Engineer: The surface this nanobody covers combines a helical stretch with neighbouring loops, one of them carrying two aspartates. The target is a methylated-DNA-[protein]-cysteine S-methyltransferase DNA binding domain-containing protein from Candidatus Saccharibacteria.

The target sequence is: MSPKASFRQRIEELMAQVPAGEVATYGDLAGLAGQANASRIVGGIAHFGDPDLPWHRLVNRFGGLASGFHGGREAQAQLLEAEGVHCTNHIVDNFEALRWRPGQLSDQERAR

The starting nanobody is: QVQLQESGGGLVQAGGSLRLSCTTSGFAFGFLRGSWFRQAPGEEREFVGAISVAGRYTDYADSVKGRFTISRDNAKNTFYLQMNSLKTEDTAVYYCAATPPGGRRYNIAGAWAYWGQGTQVTVSS

The predicted pose of the binder on its target:
């Protein structure tokens, strides 16, 4: 049997799949990684995680930016704005339309 | 908004060296990937090299591998391109670019959100 990836490894693999112009919630990643009630742990993984992953695309269930993001909500907003994701009062505009759907990511990313 | 400003371009003899700098303004530098592209007259913009947010990963166009080194100094909000063993075919306008992490494509201009104005490098024989 193949080795089972750790929860942290699964979260990082999922975070790597969220494309520019989309966002995911802490709960979205926790549920996809098999522990739907682990959203707080995902926040910790993001805070101390690999800086080469797009943690700026991770938002709360209301589309709200994270006060604990390195550089604060302003840094997170700037990174999202660079990708065409607009924010008002540190909440992602049109959040539900920009919410990542993993099947669509698979379809979009095959040409990379 | 993030703004990029290149410096260090100029005239250099073939076989010589130059170091380009790209200083960013704005508060997000430490969260941006960096790259250099170049454009000779009548040519399309060509990928030169890229560096990851943490600086752990670099990649280069085949034409510059072993001669050029990309680096970053997050304390100075600056990307660098050290160019050694310069050739006349390295003559171009060099552009710094930056973008948030999480894209897989880095060797095409469309993958980069922010661009500098360019600095001229001229290599004389």

How do they meet?

Analyst: All structures and binding effects here come from computation, not measurement. Numbering is sequential along each chain, with no antibody scheme. The binder's CDR1 lies against the helix around target Leu79, CDR2 meets target Asp50 and Asp52, and CDR3 spans both patches.

Engineer: The first candidate changes binder Gly102 to Thr in CDR3, where the glycine makes a backbone hydrogen bond to target Arg57. What happens?

Analyst: Predicted binding is much weaker, and no reliable binding arrangement emerges. A branched side chain may not fit this part of the loop. The starting design remains the running best.

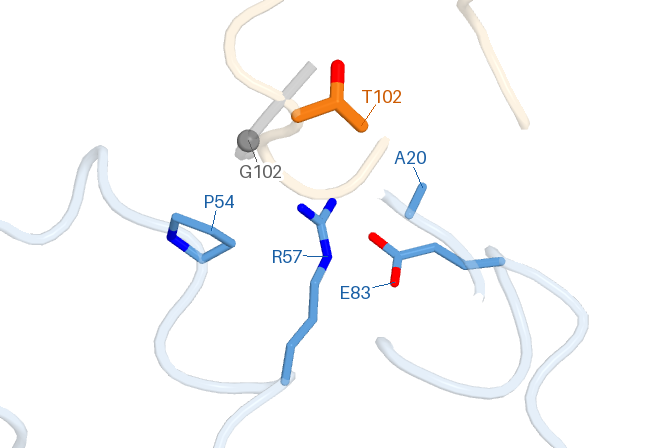
Gly102 to Thr is overlaid on the earlier pose, with the old residue gray, the new one orange, and target Pro54 and Arg57 among those in blue. These views use one predicted model apiece and draw its polar contacts as dashes; the text goes by what most predictions agree on, which may be fewer bonds.

Engineer: What about binder Ala113 to Arg? The alanine rests against target Ala82.

Analyst: The modelled interface deteriorates, so alanine stays. Arginine keeps that contact and adds a hydrogen bond to the backbone of target Ala82, so the contacts do not explain the decline.

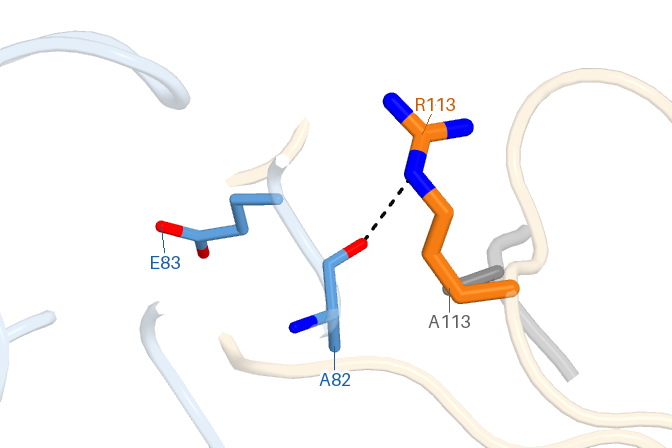
Ala113 to Arg is shown beside target Ala82 and Glu83.

Engineer: Next come binder Ala54 to Ser, Gly103 to Tyr and Asn107 to Asp. Ala54 has a backbone hydrogen bond to target Asp52, Gly103 grazes target Arg57, and Asn107 has no lasting contact.

Analyst: Predicted binding is stronger, and all three enter the running best. Ser54 keeps the backbone bond and adds another hydrogen bond to target Asp52. Tyr103 meets target Ala20, Asp107 stays uninvolved, and binder Leu32 loosens from target Leu79. A hydroxyl suits a carboxylate partner, but no single change can take the credit.

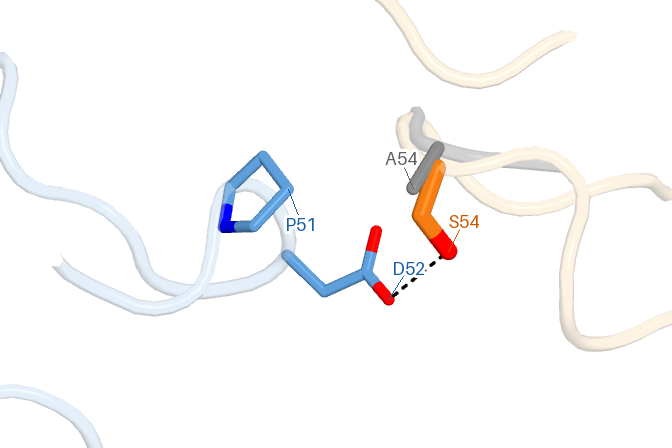
Ala54 to Ser is shown with target Pro51 and Asp52.

Engineer: And binder Ile108 to Asp, Ala109 to Glu and Ala113 to Arg? Of these CDR3 residues, only Ala113 steadily touches the target, at Ala82.

Analyst: This candidate has weaker predicted binding and is dropped. Neither acid finds a partner, and Arg113 still lies on target Ala82. Binder Tyr57 gains contact with target Asp52, while binder Pro100 loses target His56. The arginine may contribute, given its result alone.

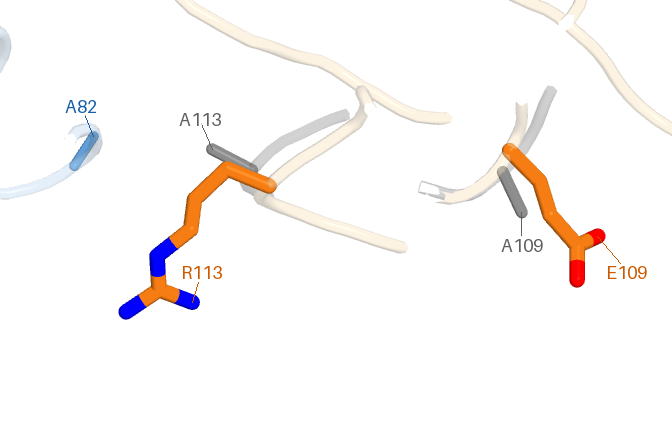
Ala113 to Arg and Ala109 to Glu appear with target Ala82.

Engineer: In CDR1, binder Phe31 sits against target Phe69, His70 and Leu79. How does Phe31 to Leu fare?

Analyst: The modelled interface improves, and Leu31 joins the running best. It retains target His70 and Leu79 but gives up Phe69. The smaller hydrophobic side chain may fit more comfortably, though the contacts alone do not show why.

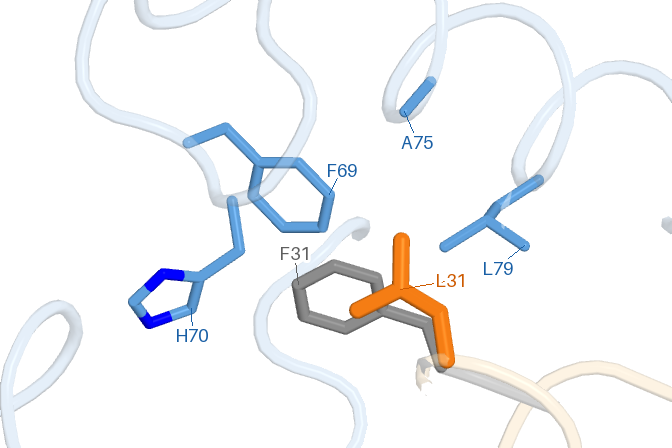
Phe31 to Leu is shown among target Phe69, His70, Ala75 and Leu79.

Engineer: Nearby, binder Ala28 has no steady contact at this stage. What does Ala28 to Leu do?

Analyst: It makes predicted binding stronger and is carried forward. Leu28 reaches target Ala75, Gln78 and Leu79, probably covering helix surface that a methyl group is too short to fill.

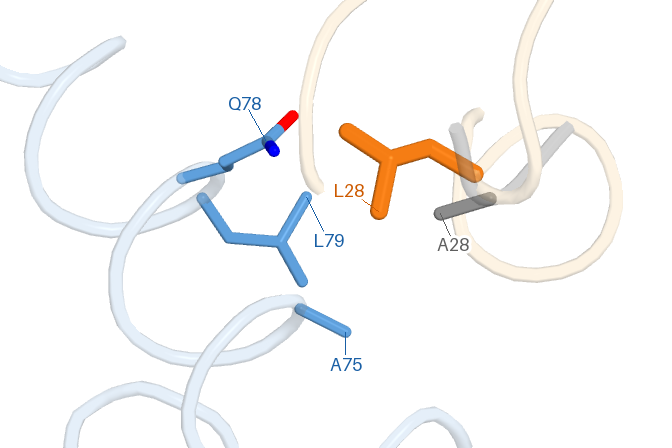
Ala28 to Leu is shown with target Ala75, Gln78 and Leu79.

Engineer: What about binder Gly102 to Leu? The glycine now only brushes target Asp52, Pro54 and Arg57.

Analyst: Predicted binding is weaker, so glycine stays. Leucine contacts target Ala16 and Pro54 and makes a backbone hydrogen bond to Arg57. However, binder Phe27 loses target Glu74, and binder Pro101 loses target His56. As with threonine, added bulk may disturb how the binder sits.

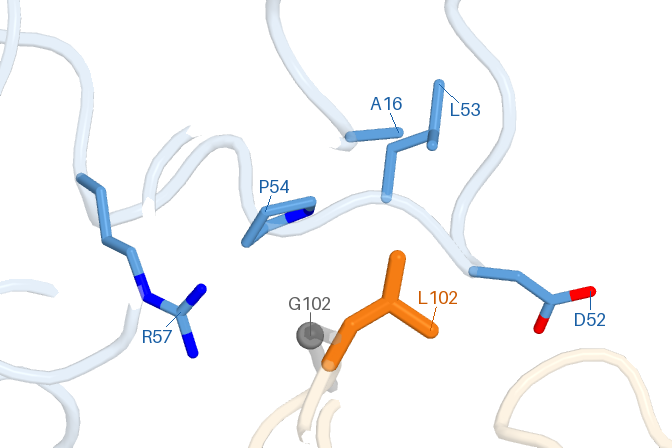
Gly102 to Leu appears near target Ala16, Pro54 and Arg57.

Engineer: Another candidate combines binder Gly30 to Pro, Ala111 to Ile and Ala113 to Arg. The first two positions lack steady contacts, and Ala113 just reaches target Ala82.

Analyst: The modelled interface is about as good as before, and the running best stands. Pro30 and Ile111 find no partner, while Arg113 lies against target Ala82 and hydrogen bonds to its backbone. That extra bond again comes with no overall gain.

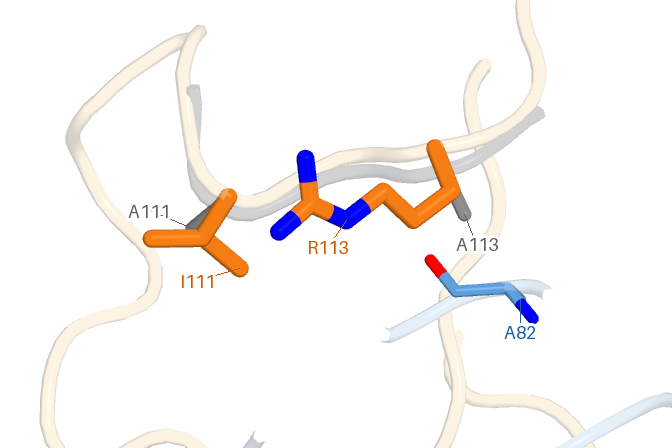
Ala113 to Arg and Ala111 to Ile are shown with target Ala82.

Engineer: And binder Ile108 to Leu, at a CDR3 position with no lasting target contact?

Analyst: Predicted binding is essentially unchanged, so isoleucine remains. Leucine does not engage the target either, which probably explains why this conservative swap matters little.

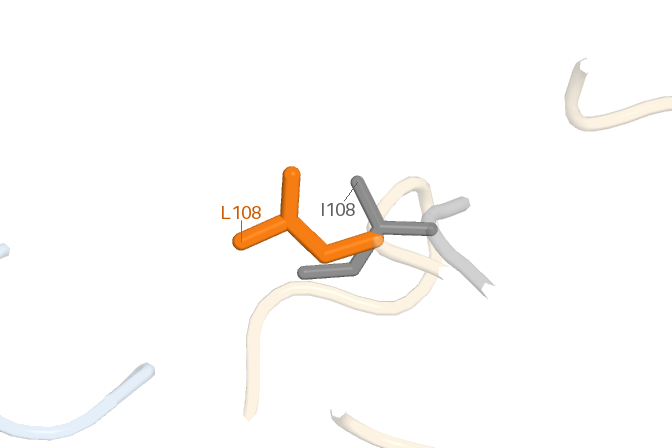
Ile108 to Leu is shown with no target residue close enough to draw.

Engineer: Suppose we combine binder Leu31 to Phe, Tyr106 to Leu and Ala113 to Arg. Leu31 touches target His70 and Leu79, Tyr106 has no steady partner, and Ala113 skims target Ala82.

Analyst: The modelled interface deteriorates, and none is kept. Phe31 adds target Phe69 and Ala75, Leu106 stays uninvolved, and Arg113 again bonds to the backbone of target Ala82. The result agrees with the single changes at binder positions 31 and 113, though the three effects cannot be separated.

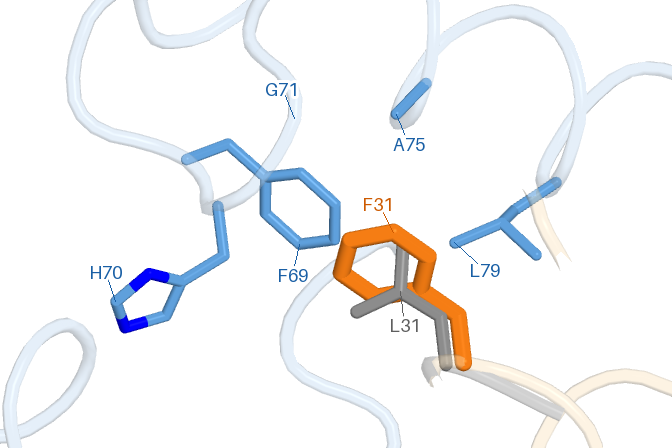
Leu31 to Phe appears among target Phe69, His70, Ala75 and Leu79.

Engineer: Next are binder Phe27 to Gln, Ser54 to Lys and Pro101 to Lys. Phe27 covers target Glu74, Ala75 and Gln78, and Ser54 bonds to target Asp52. Pro101 nestles against target Asp52, Leu53 and His56, with a backbone bond to Arg57.

Analyst: Predicted binding is far weaker, and the candidate is discarded. It has no dependable placement on the target. Altering a contact residue in every CDR plausibly removes too much support, even though lysine might seem suited to an acidic loop.

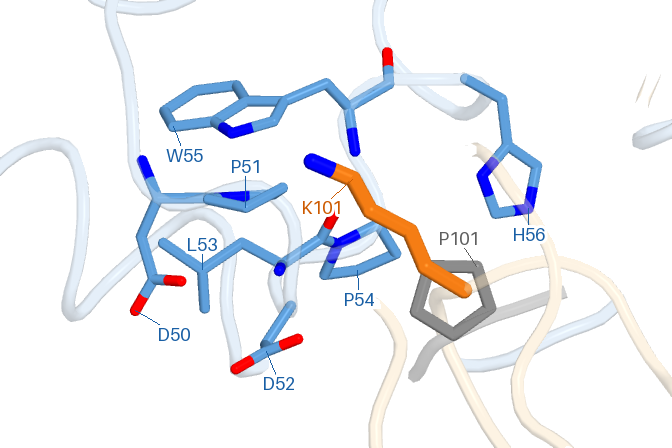
Pro101 to Lys is overlaid on the earlier pose near target Asp52, Leu53 and His56.

Engineer: Binder Tyr103 now lightly touches target Ala16 and Arg57. What comes of Tyr103 to Trp?

Analyst: Predicted binding holds about level, and tyrosine stays. Tryptophan lies against target Ala20 and Arg112, but a larger ring seems to offer little extra here.

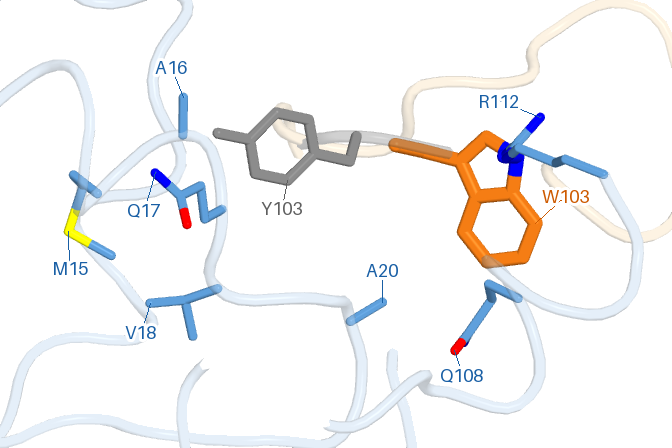
Tyr103 to Trp is shown near target Ala16, Ala20 and Arg112.

Engineer: Its neighbour, binder Arg104, has no stable contact. What about Arg104 to Lys?

Analyst: There is no appreciable difference in predicted binding, so arginine remains. Lysine touches target Arg112, but two positive side chains probably gain little from meeting.

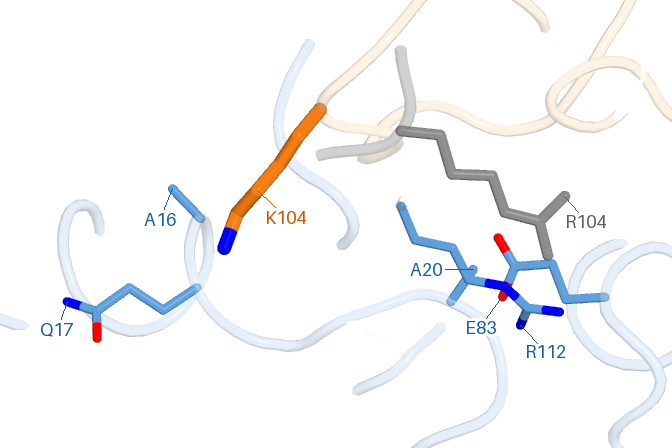
Arg104 to Lys is shown near target Ala20, Glu83 and Arg112.

Engineer: Now take binder Ser54 to Thr, Tyr57 to Pro and Gly102 to Thr. Ser54 hydrogen bonds to target Asp52, Tyr57 leans on that same aspartate, and Gly102 grazes target Asp52, Pro54 and Arg57.

Analyst: The modelled interface deteriorates sharply, leaving the running best in place. Thr54 touches target Pro51 without serine's hydrogen bonds, Pro57 has no steady contact, and Thr102 hardly reaches target Arg57. Binder Val53 gains contact with target Asp52, but binder Arg56 loses its salt bridges to target Asp50 and Asp52, and binder Pro101 loses target Leu53. Disruption of this polar network is a likely cause, although Thr102 alone is already very unfavorable in the starting design.

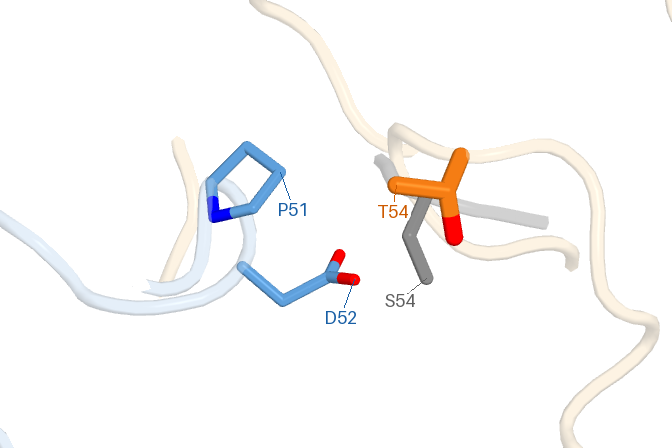
Ser54 to Thr is shown beside target Pro51 and Asp52.

Engineer: What about binder Pro101 to Trp alone? The proline contacts target Asp52, Leu53 and His56 and has its backbone bond to Arg57.

Analyst: Predicted binding becomes much weaker, with no trustworthy bound arrangement, so proline stays. Its compact ring probably both shapes CDR3 and fits a space too tight for tryptophan.

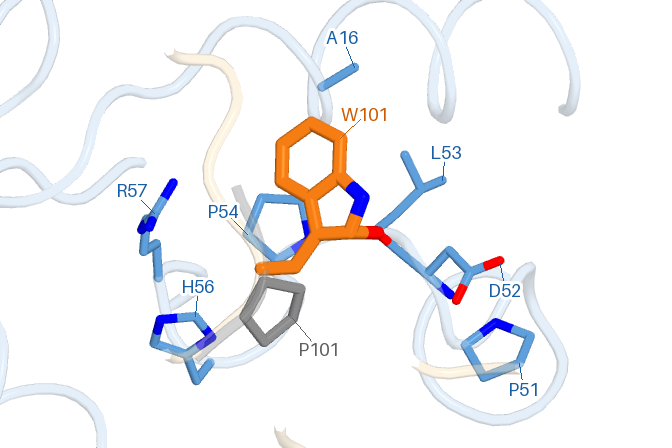
Pro101 to Trp appears with target Asp52, Leu53, His56 and Arg57.

Engineer: Consider binder Leu31 to Phe, Ser52 to Ile and Arg104 to Pro. Leu31 rests on target His70 and Leu79, binder Ser52 brushes target Asp52, and Arg104 has no steady partner.

Analyst: This set is dropped because the modelled interface deteriorates greatly. Phe31 adds target Phe69 and Ala75, Ile52 presses on target Asp52, and Pro104 stays uninvolved. Binder Tyr103 gains target Gln108, but binder Arg56 loses its salt bridges. A hydrophobic group beside the aspartate may upset that charge pairing, though it is not tested alone.

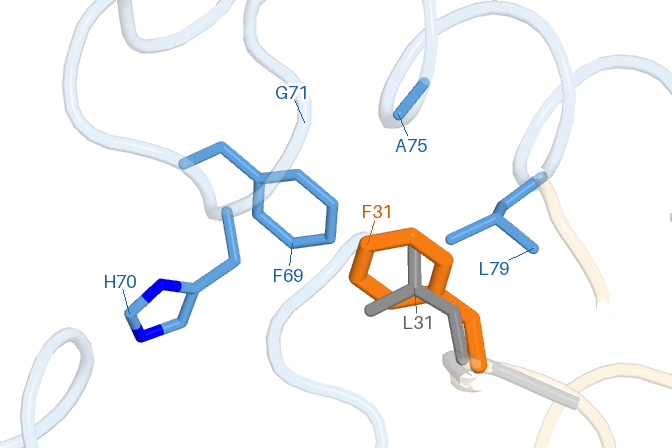
Leu31 to Phe is shown with target Phe69, His70, Gly71, Ala75 and Leu79.

Engineer: How about binder Tyr57 to His, Pro101 to Val and Tyr103 to Trp? Tyr57 lies on target Asp52, Pro101 meets target Asp52, Leu53, His56 and Arg57, and Tyr103 skims target Ala16 and Arg57.

Analyst: Predicted binding is far weaker, and the running best holds. His57 only grazes target Asp52, Val101 trades target His56 for Pro54 while keeping the other contacts, and Trp103 touches target Ala20. Since Trp103 alone is about neutral, suspicion falls on the other two changes.

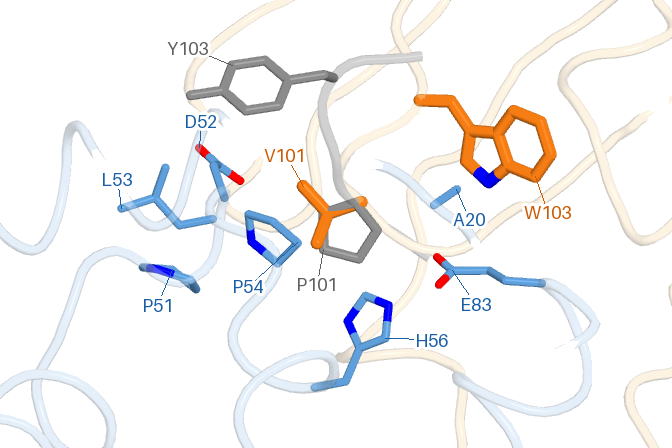
Pro101 to Val and Tyr103 to Trp appear with target Ala20, Asp52, Pro54 and His56.

Engineer: Binder Leu32 in CDR1 makes only glancing contact with target Leu79. What does Leu32 to Ala do?

Analyst: The modelled interface deteriorates severely, so leucine is retained. Alanine has no steady contact, binder Phe27 loses target Glu74, and binder Leu28 loses target Ala75 and Gln78. This suggests Leu32 supports the loop shape that places its neighbours on the helix.

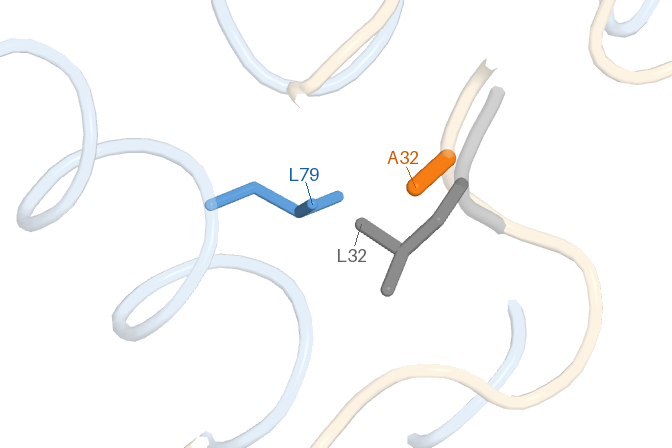
Leu32 to Ala is shown with target Leu79.

Engineer: Which design comes out best overall?

Analyst: It carries Ala28 to Leu, Phe31 to Leu, Ala54 to Ser, Gly103 to Tyr and Asn107 to Asp. Its predicted binding is much stronger than the starting nanobody's, and its interface is modelled with confidence.

Its sequence is: QVQLQESGGGLVQAGGSLRLSCTTSGFLFGLLRGSWFRQAPGEEREFVGAISVSGRYTDYADSVKGRFTISRDNAKNTFYLQMNSLKTEDTAVYYCAATPPGYRRYDIAGAWAYWGQGTQVTVSS

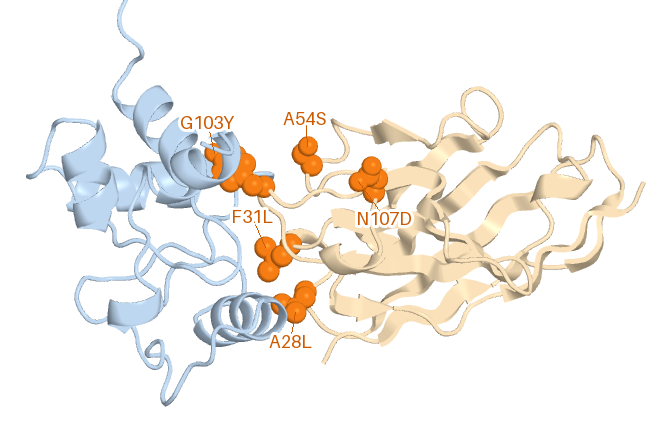
The whole final complex shows the target in pale blue, the binder in pale orange, and side chains that differ from the start as orange spheres.

Engineer: So what does this target want from a binder?

Analyst: Along the target helix around Ala75 and Leu79, the predictions favor hydrophobic binder residues: Phe27, Leu28 and Leu31, apparently supported by Leu32. At target Asp50 and Asp52, they favor polar partners, with binder Arg56 supplying positive charge and Ser54 a small hydroxyl, flanked by Val53 and Tyr57. In CDR3 they favor compact Pro101 and Gly102, while Pro100 and Tyr114, never varied here, hold contacts around target Ala82.

They argue against bulk at binder positions 101 and 102, trimming Leu32 to alanine, and combinations that cost Arg56 its salt bridges. Extra contacts alone are a poor guide: binder Phe31, Leu102 and Arg113 each add some without making predicted binding stronger.